Side-chain replacements in a nanobody directed at a HicB family antitoxin

The target was a HicB family antitoxin from a type II toxin-antitoxin system of Betaproteobacteria. Its binding site combined strands, neighbouring loops and a helical surface on which acidic and hydrophobic side chains lay together. All structures were computational models of the target with its binder, and all outcomes were predictions from those models, not measurements.

Target sequence: MYYPAQFTPAKEGGFVVTFRDLPEAITQGDNLTEAREMAVDVLLSTINFYLEEKYPVPLPSQAQEGEQLIKLPTSISAKVLLLNEMLNQEIGKVKPKTIK

Starting nanobody, 124 residues: QVQLVESGGGLVQAGGSLRLSCAASGFTFSRYAMGWYRQAPGKQRELVAAINILDEMDYGDSVKGRFTISRGNAKNTVYLQMNSLSVEDTAVYYCARGRHGGLFIEYPRRVAYWGQGTQVTVSS

Residues were numbered sequentially along each chain, without an antibody numbering scheme. In the starting binder, R31 of CDR1 formed salt bridges with target D30 and E34, and I53 of CDR2 rested on target I26 and T27. CDR3 supplied the rest, from a backbone hydrogen bond with target I26 to contacts around target F49, E52 and E53. Each variant was compared with the baseline, the best design up to that point.

Replacing S with N at position 30, in CDR1, left predicted binding about the same. Serine had grazed target Q28, whereas asparagine hydrogen-bonded to target E12. That bond may only have compensated for displaced water, and serine was retained.

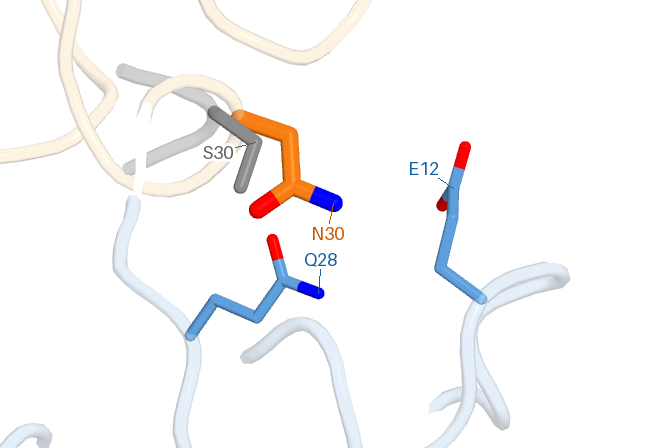
S to N at position 30, with the old side chain gray, the new one orange and target E12 and Q28 blue. Each close-up shows one of several predicted models, with close polar atoms joined by dashes; only those that persist from model to model count as bonds in the text.

Y to E at position 107, in CDR3, came out level in the prediction and was not adopted. Tyrosine had lain against target F49 and I99, while glutamate found no lasting partner. The binder shifted, losing contacts such as that of its F104 with target F49 but bringing its R99 onto F49 and its R31 onto target Q28, which perhaps offset the losses.

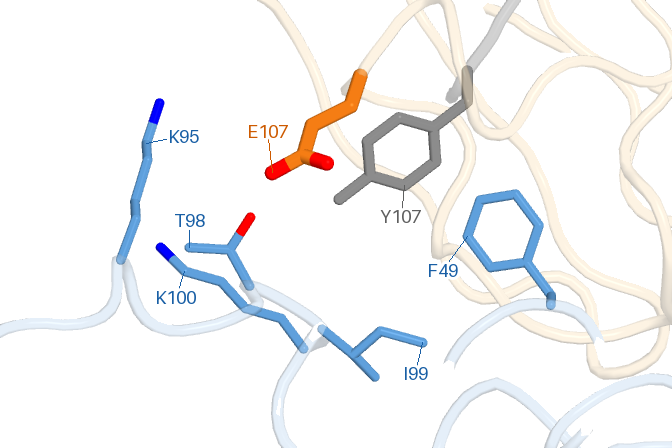
Y to E at position 107, near target F49 and I99.

R to H at position 110, also in CDR3, made no appreciable difference to predicted binding. Histidine kept arginine's packing against target F49 but lost its salt bridges to target E52 and E53, while binder H100 gained a hydrogen bond to target S45. The salt bridges appeared dispensable, although the baseline kept arginine.

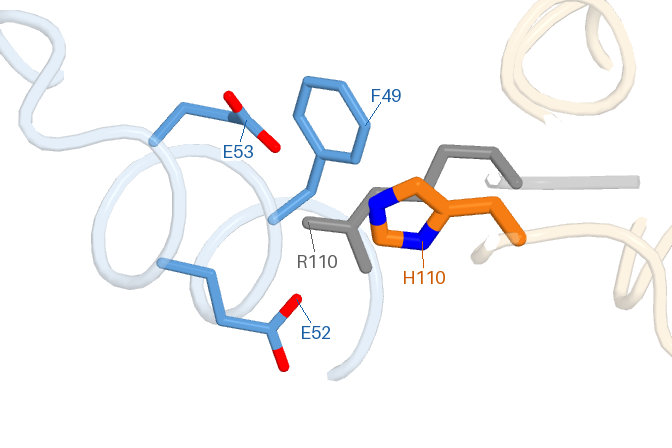
R to H at position 110, beside target F49, E52 and E53.

With R to Y at position 110, the prediction was again essentially unchanged. Tyrosine lay against target F49 and exchanged the salt bridges for hydrogen bonds to the same glutamates. This apparently even trade was not carried forward.

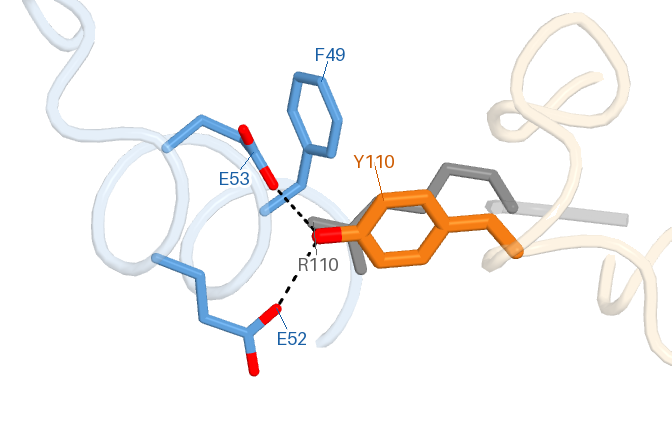
R to Y at position 110, beside target F49, E52 and E53.

L to A at position 54, in CDR2, was predicted to impair binding. Leucine had lightly touched target V16, T18 and I26, of which alanine reached only I26, and binder H100 lost its hydrogen bond to target D41. Even loose hydrophobic cover of these strands may have been useful, and leucine stayed.

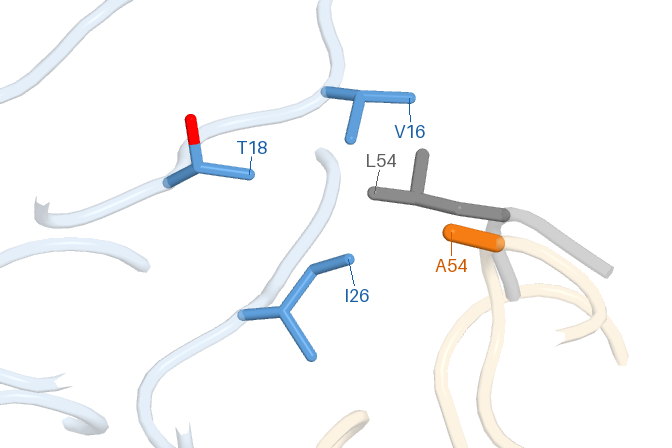
L to A at position 54, with target V16, T18 and I26.

G to L at position 101, in CDR3, was predicted to destabilize the complex severely. Glycine had made a main-chain hydrogen bond with the backbone of target I26, whereas the leucine variant could not be placed reliably. So close an approach between backbones probably left little room for a branched side chain.

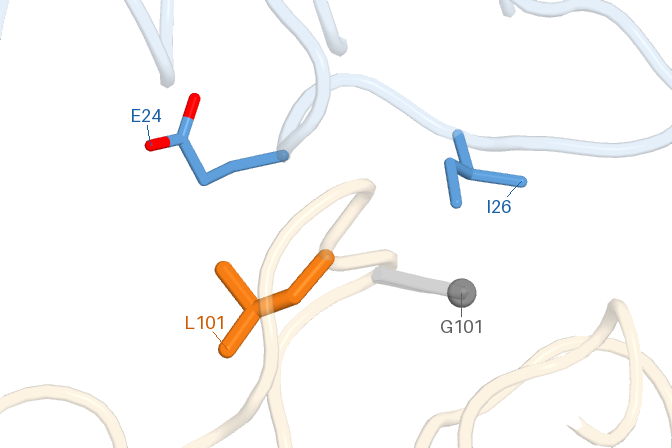
G to L at position 101, laid onto the earlier design's pose, with target E24 and I26.

G to F at position 101 likewise came out far behind in the prediction. No dependable binding arrangement replaced the one in which glycine had paired with target I26. Both results suggested a need for glycine's small size or its backbone flexibility, and it remained in the baseline.

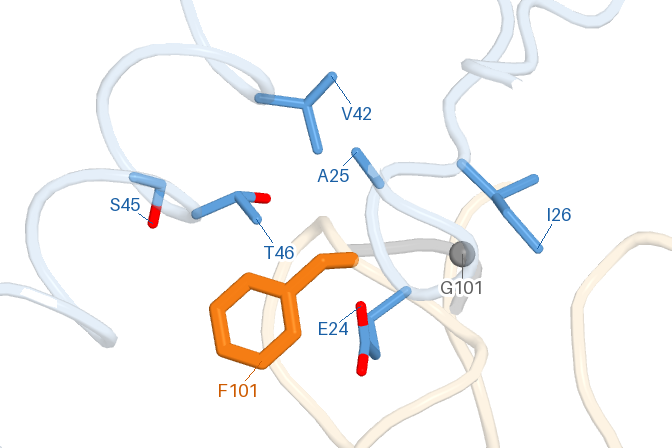
G to F at position 101, laid onto the earlier design's pose, with target E24, I26, V42 and T46.

R to W at position 110 was predicted to improve binding and gave a new baseline. In place of arginine's salt bridges, tryptophan packed against target E52 and hydrogen-bonded to E53, while still covering F49. Binder R31 also bonded to the backbone of target Q28 and binder L103 met target I99, although binder H100 lost its bond to target D41. Since histidine and tyrosine had brought no gain, the broader indole surface may have mattered more than aromatic character alone.

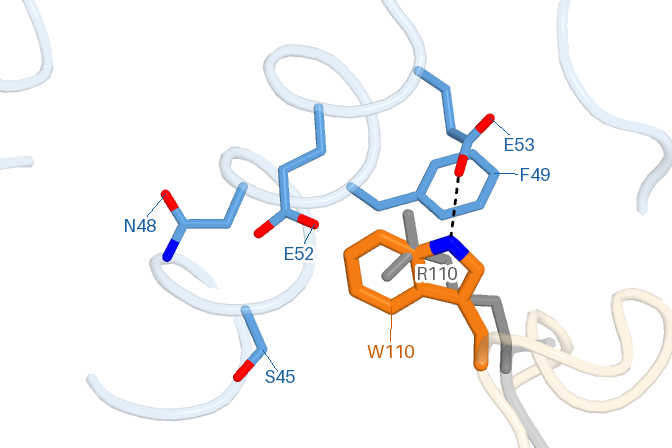
R to W at position 110, among target N48, F49, E52 and E53.

I to L at position 105, in CDR3, neither improved nor impaired predicted binding. Neither isomer held a steady contact with the target. Changes elsewhere, including a new salt bridge from binder R109 to target E52 and loss of the bond to the target Q28 backbone, brought no net benefit, so isoleucine stayed.

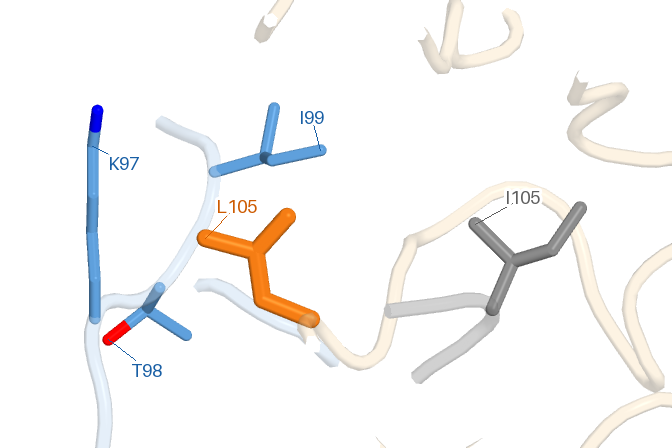
I to L at position 105, with the old binder laid onto the new pose near target K97, T98 and I99.

G to N at position 102, in CDR3, was predicted to stabilize the complex and joined W110 in the baseline. Glycine had only skimmed target E24 and I26, whereas asparagine packed against both and hydrogen-bonded to the backbone of target P23. Binder Y107 also engaged target E53 and Y55, while binder L103 left target I99. A small amide plausibly filled spare room here while satisfying an exposed backbone group.

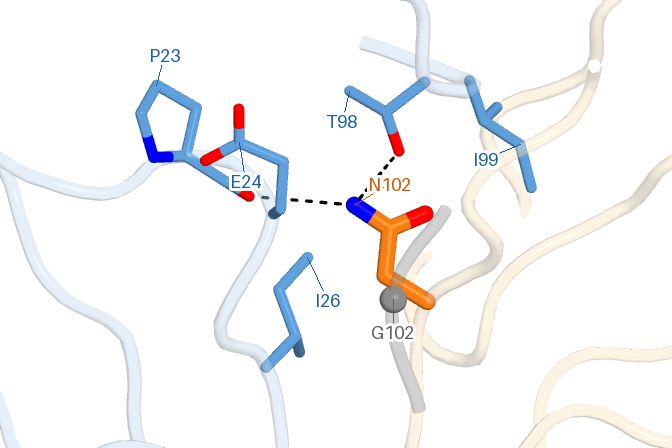
G to N at position 102, with target P23, E24 and I26.

E to Y at position 106, in CDR3, came out behind in the prediction and was dropped. Glutamate had scarcely reached target K97, while tyrosine lay along K97, T98 and I99. However, binder L54 lost its packing with target I26, as did binder Y107 with target E53 and Y55, possibly outweighing the local gain.

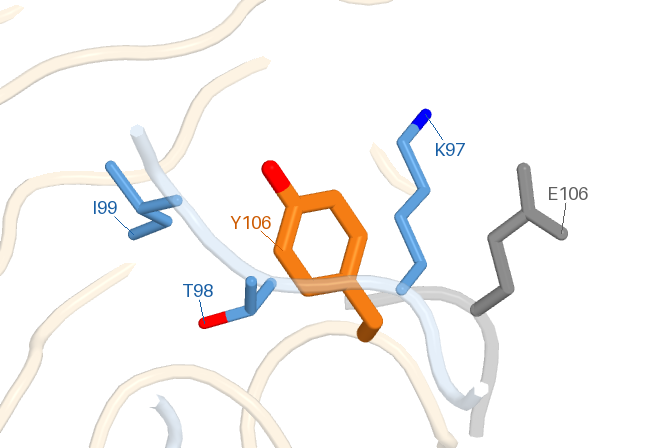
E to Y at position 106, alongside target K97, T98 and I99.

I to L at position 105, now in the baseline containing N102, again left predicted binding about where it was. Here isoleucine contacted target T98, while leucine packed along K97 to I99 and formed a backbone hydrogen bond with K97. The added contacts did not explain the neutral result, and the baseline stood.

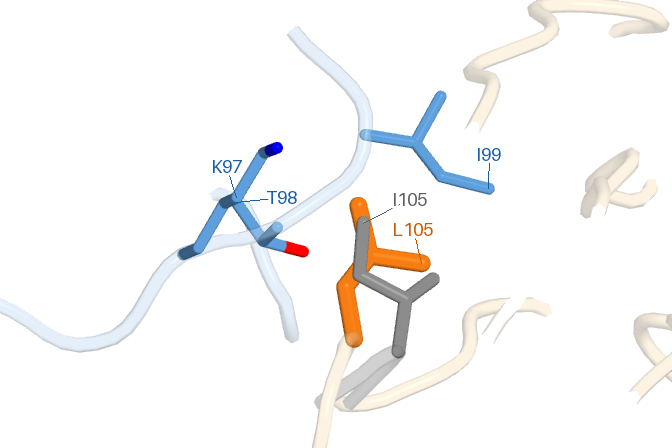
I to L at position 105, alongside target K97, T98 and I99.

N to D at position 52, in CDR2, was predicted to impair binding greatly. Both residues merely brushed target I26, but binder G101 lost its backbone bond to I26, binder N102 its packing there, and binder Y107 its contact with target E53. A negative charge near an acidic surface may have unsettled CDR3. Asparagine was retained.

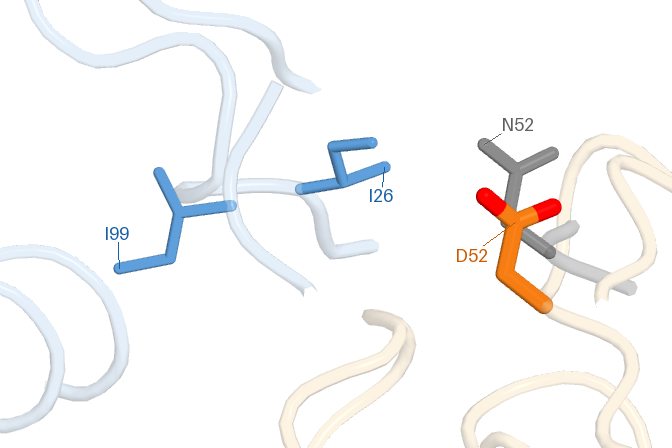
N to D at position 52, near target I26 and I99.

R to K at position 31, in CDR1, came out ahead in the prediction and entered the baseline. Lysine preserved arginine's packing against target Q28 and its salt bridges with D30 and E34, so local contacts did not explain the gain. Binder H100 newly packed against and hydrogen-bonded to target T27, while binder W110 lost packing with target E53. The slimmer cation perhaps let the binder sit better against the strand.

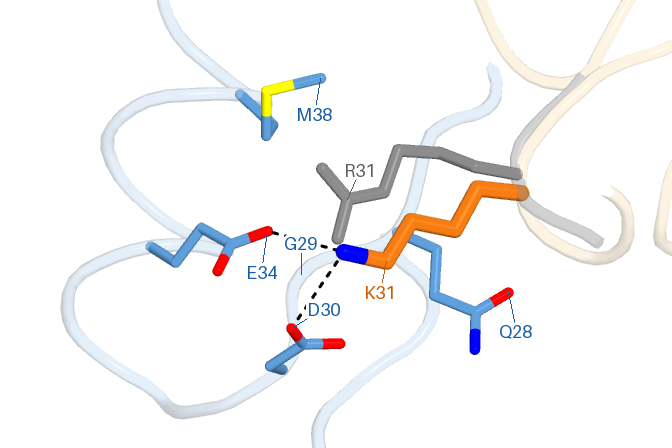
R to K at position 31, with target Q28, D30 and E34.

W to R at position 110 was predicted to destabilize the complex, so tryptophan remained. It had covered target N48, F49 and E52 and hydrogen-bonded to E53. Arginine only grazed target S45, without recovering its original salt bridges, and binder Y107 lost hold of target Y55. This was consistent with the indole steadying CDR3 on the helix.

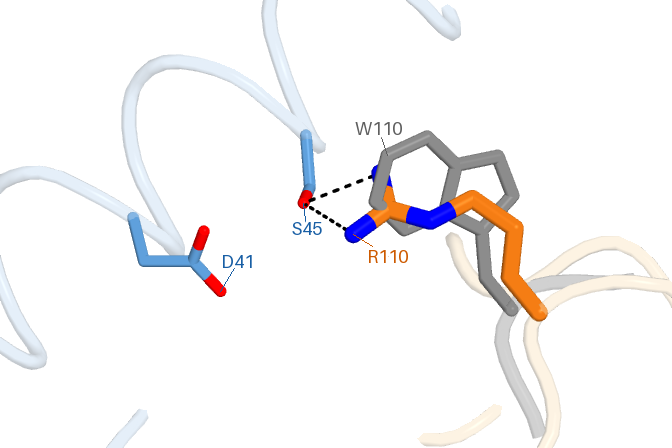
W to R at position 110, with the old binder laid onto the new pose near target D41 and S45.

H to Y at position 100, in CDR3, fell behind the baseline in the prediction. Histidine had packed against and hydrogen-bonded to target T27, D41 and V42, bonding to the last through its backbone. Tyrosine also reached target M38 and S45, but hydrogen-bonded only to D41 and S45, and binder Y107 again parted from target Y55. The compact imidazole probably suited the spacing of the polar groups better.

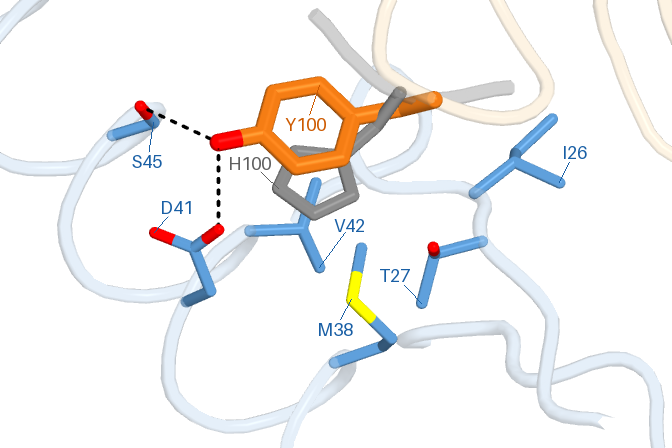
H to Y at position 100, among target T27, M38, D41, V42 and S45.

The best design overall combined R to K at position 31, G to N at position 102 and R to W at position 110. It came out far ahead of the start in the prediction, with a confidently modelled interface.

Final sequence: QVQLVESGGGLVQAGGSLRLSCAASGFTFSKYAMGWYRQAPGKQRELVAAINILDEMDYGDSVKGRFTISRGNAKNTVYLQMNSLSVEDTAVYYCARGRHGNLFIEYPRWVAYWGQGTQVTVSS

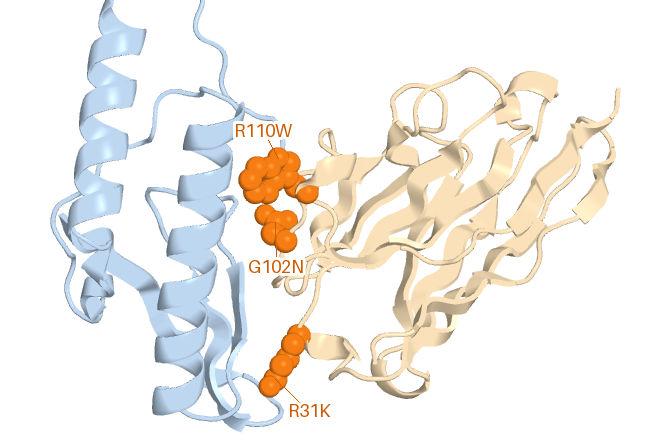
The whole final complex, with the target pale blue, the binder pale orange and side chains that differ from the start as orange spheres.

Along the target strand from I26 to Q28, the predictions favored a binder with glycine at 101 for backbone pairing, flanked by compact hydrogen-bonding residues, H100 and N102. They also favored leucine over alanine at 54, neutral asparagine at 52, and lysine at 31 opposite target D30 and E34. On the helix around target F49, they preferred a broad indole at 110, accompanied in the model by the rings of binder F104 and Y107 and the salt bridges of binder R109. The replacements tested at 30, 105 and 107 were tolerated. The predictions disfavored bulk at 101 and an acidic residue at 52 most strongly, followed by changes such as tyrosine at 100 or 106, where extra local contact came with losses elsewhere.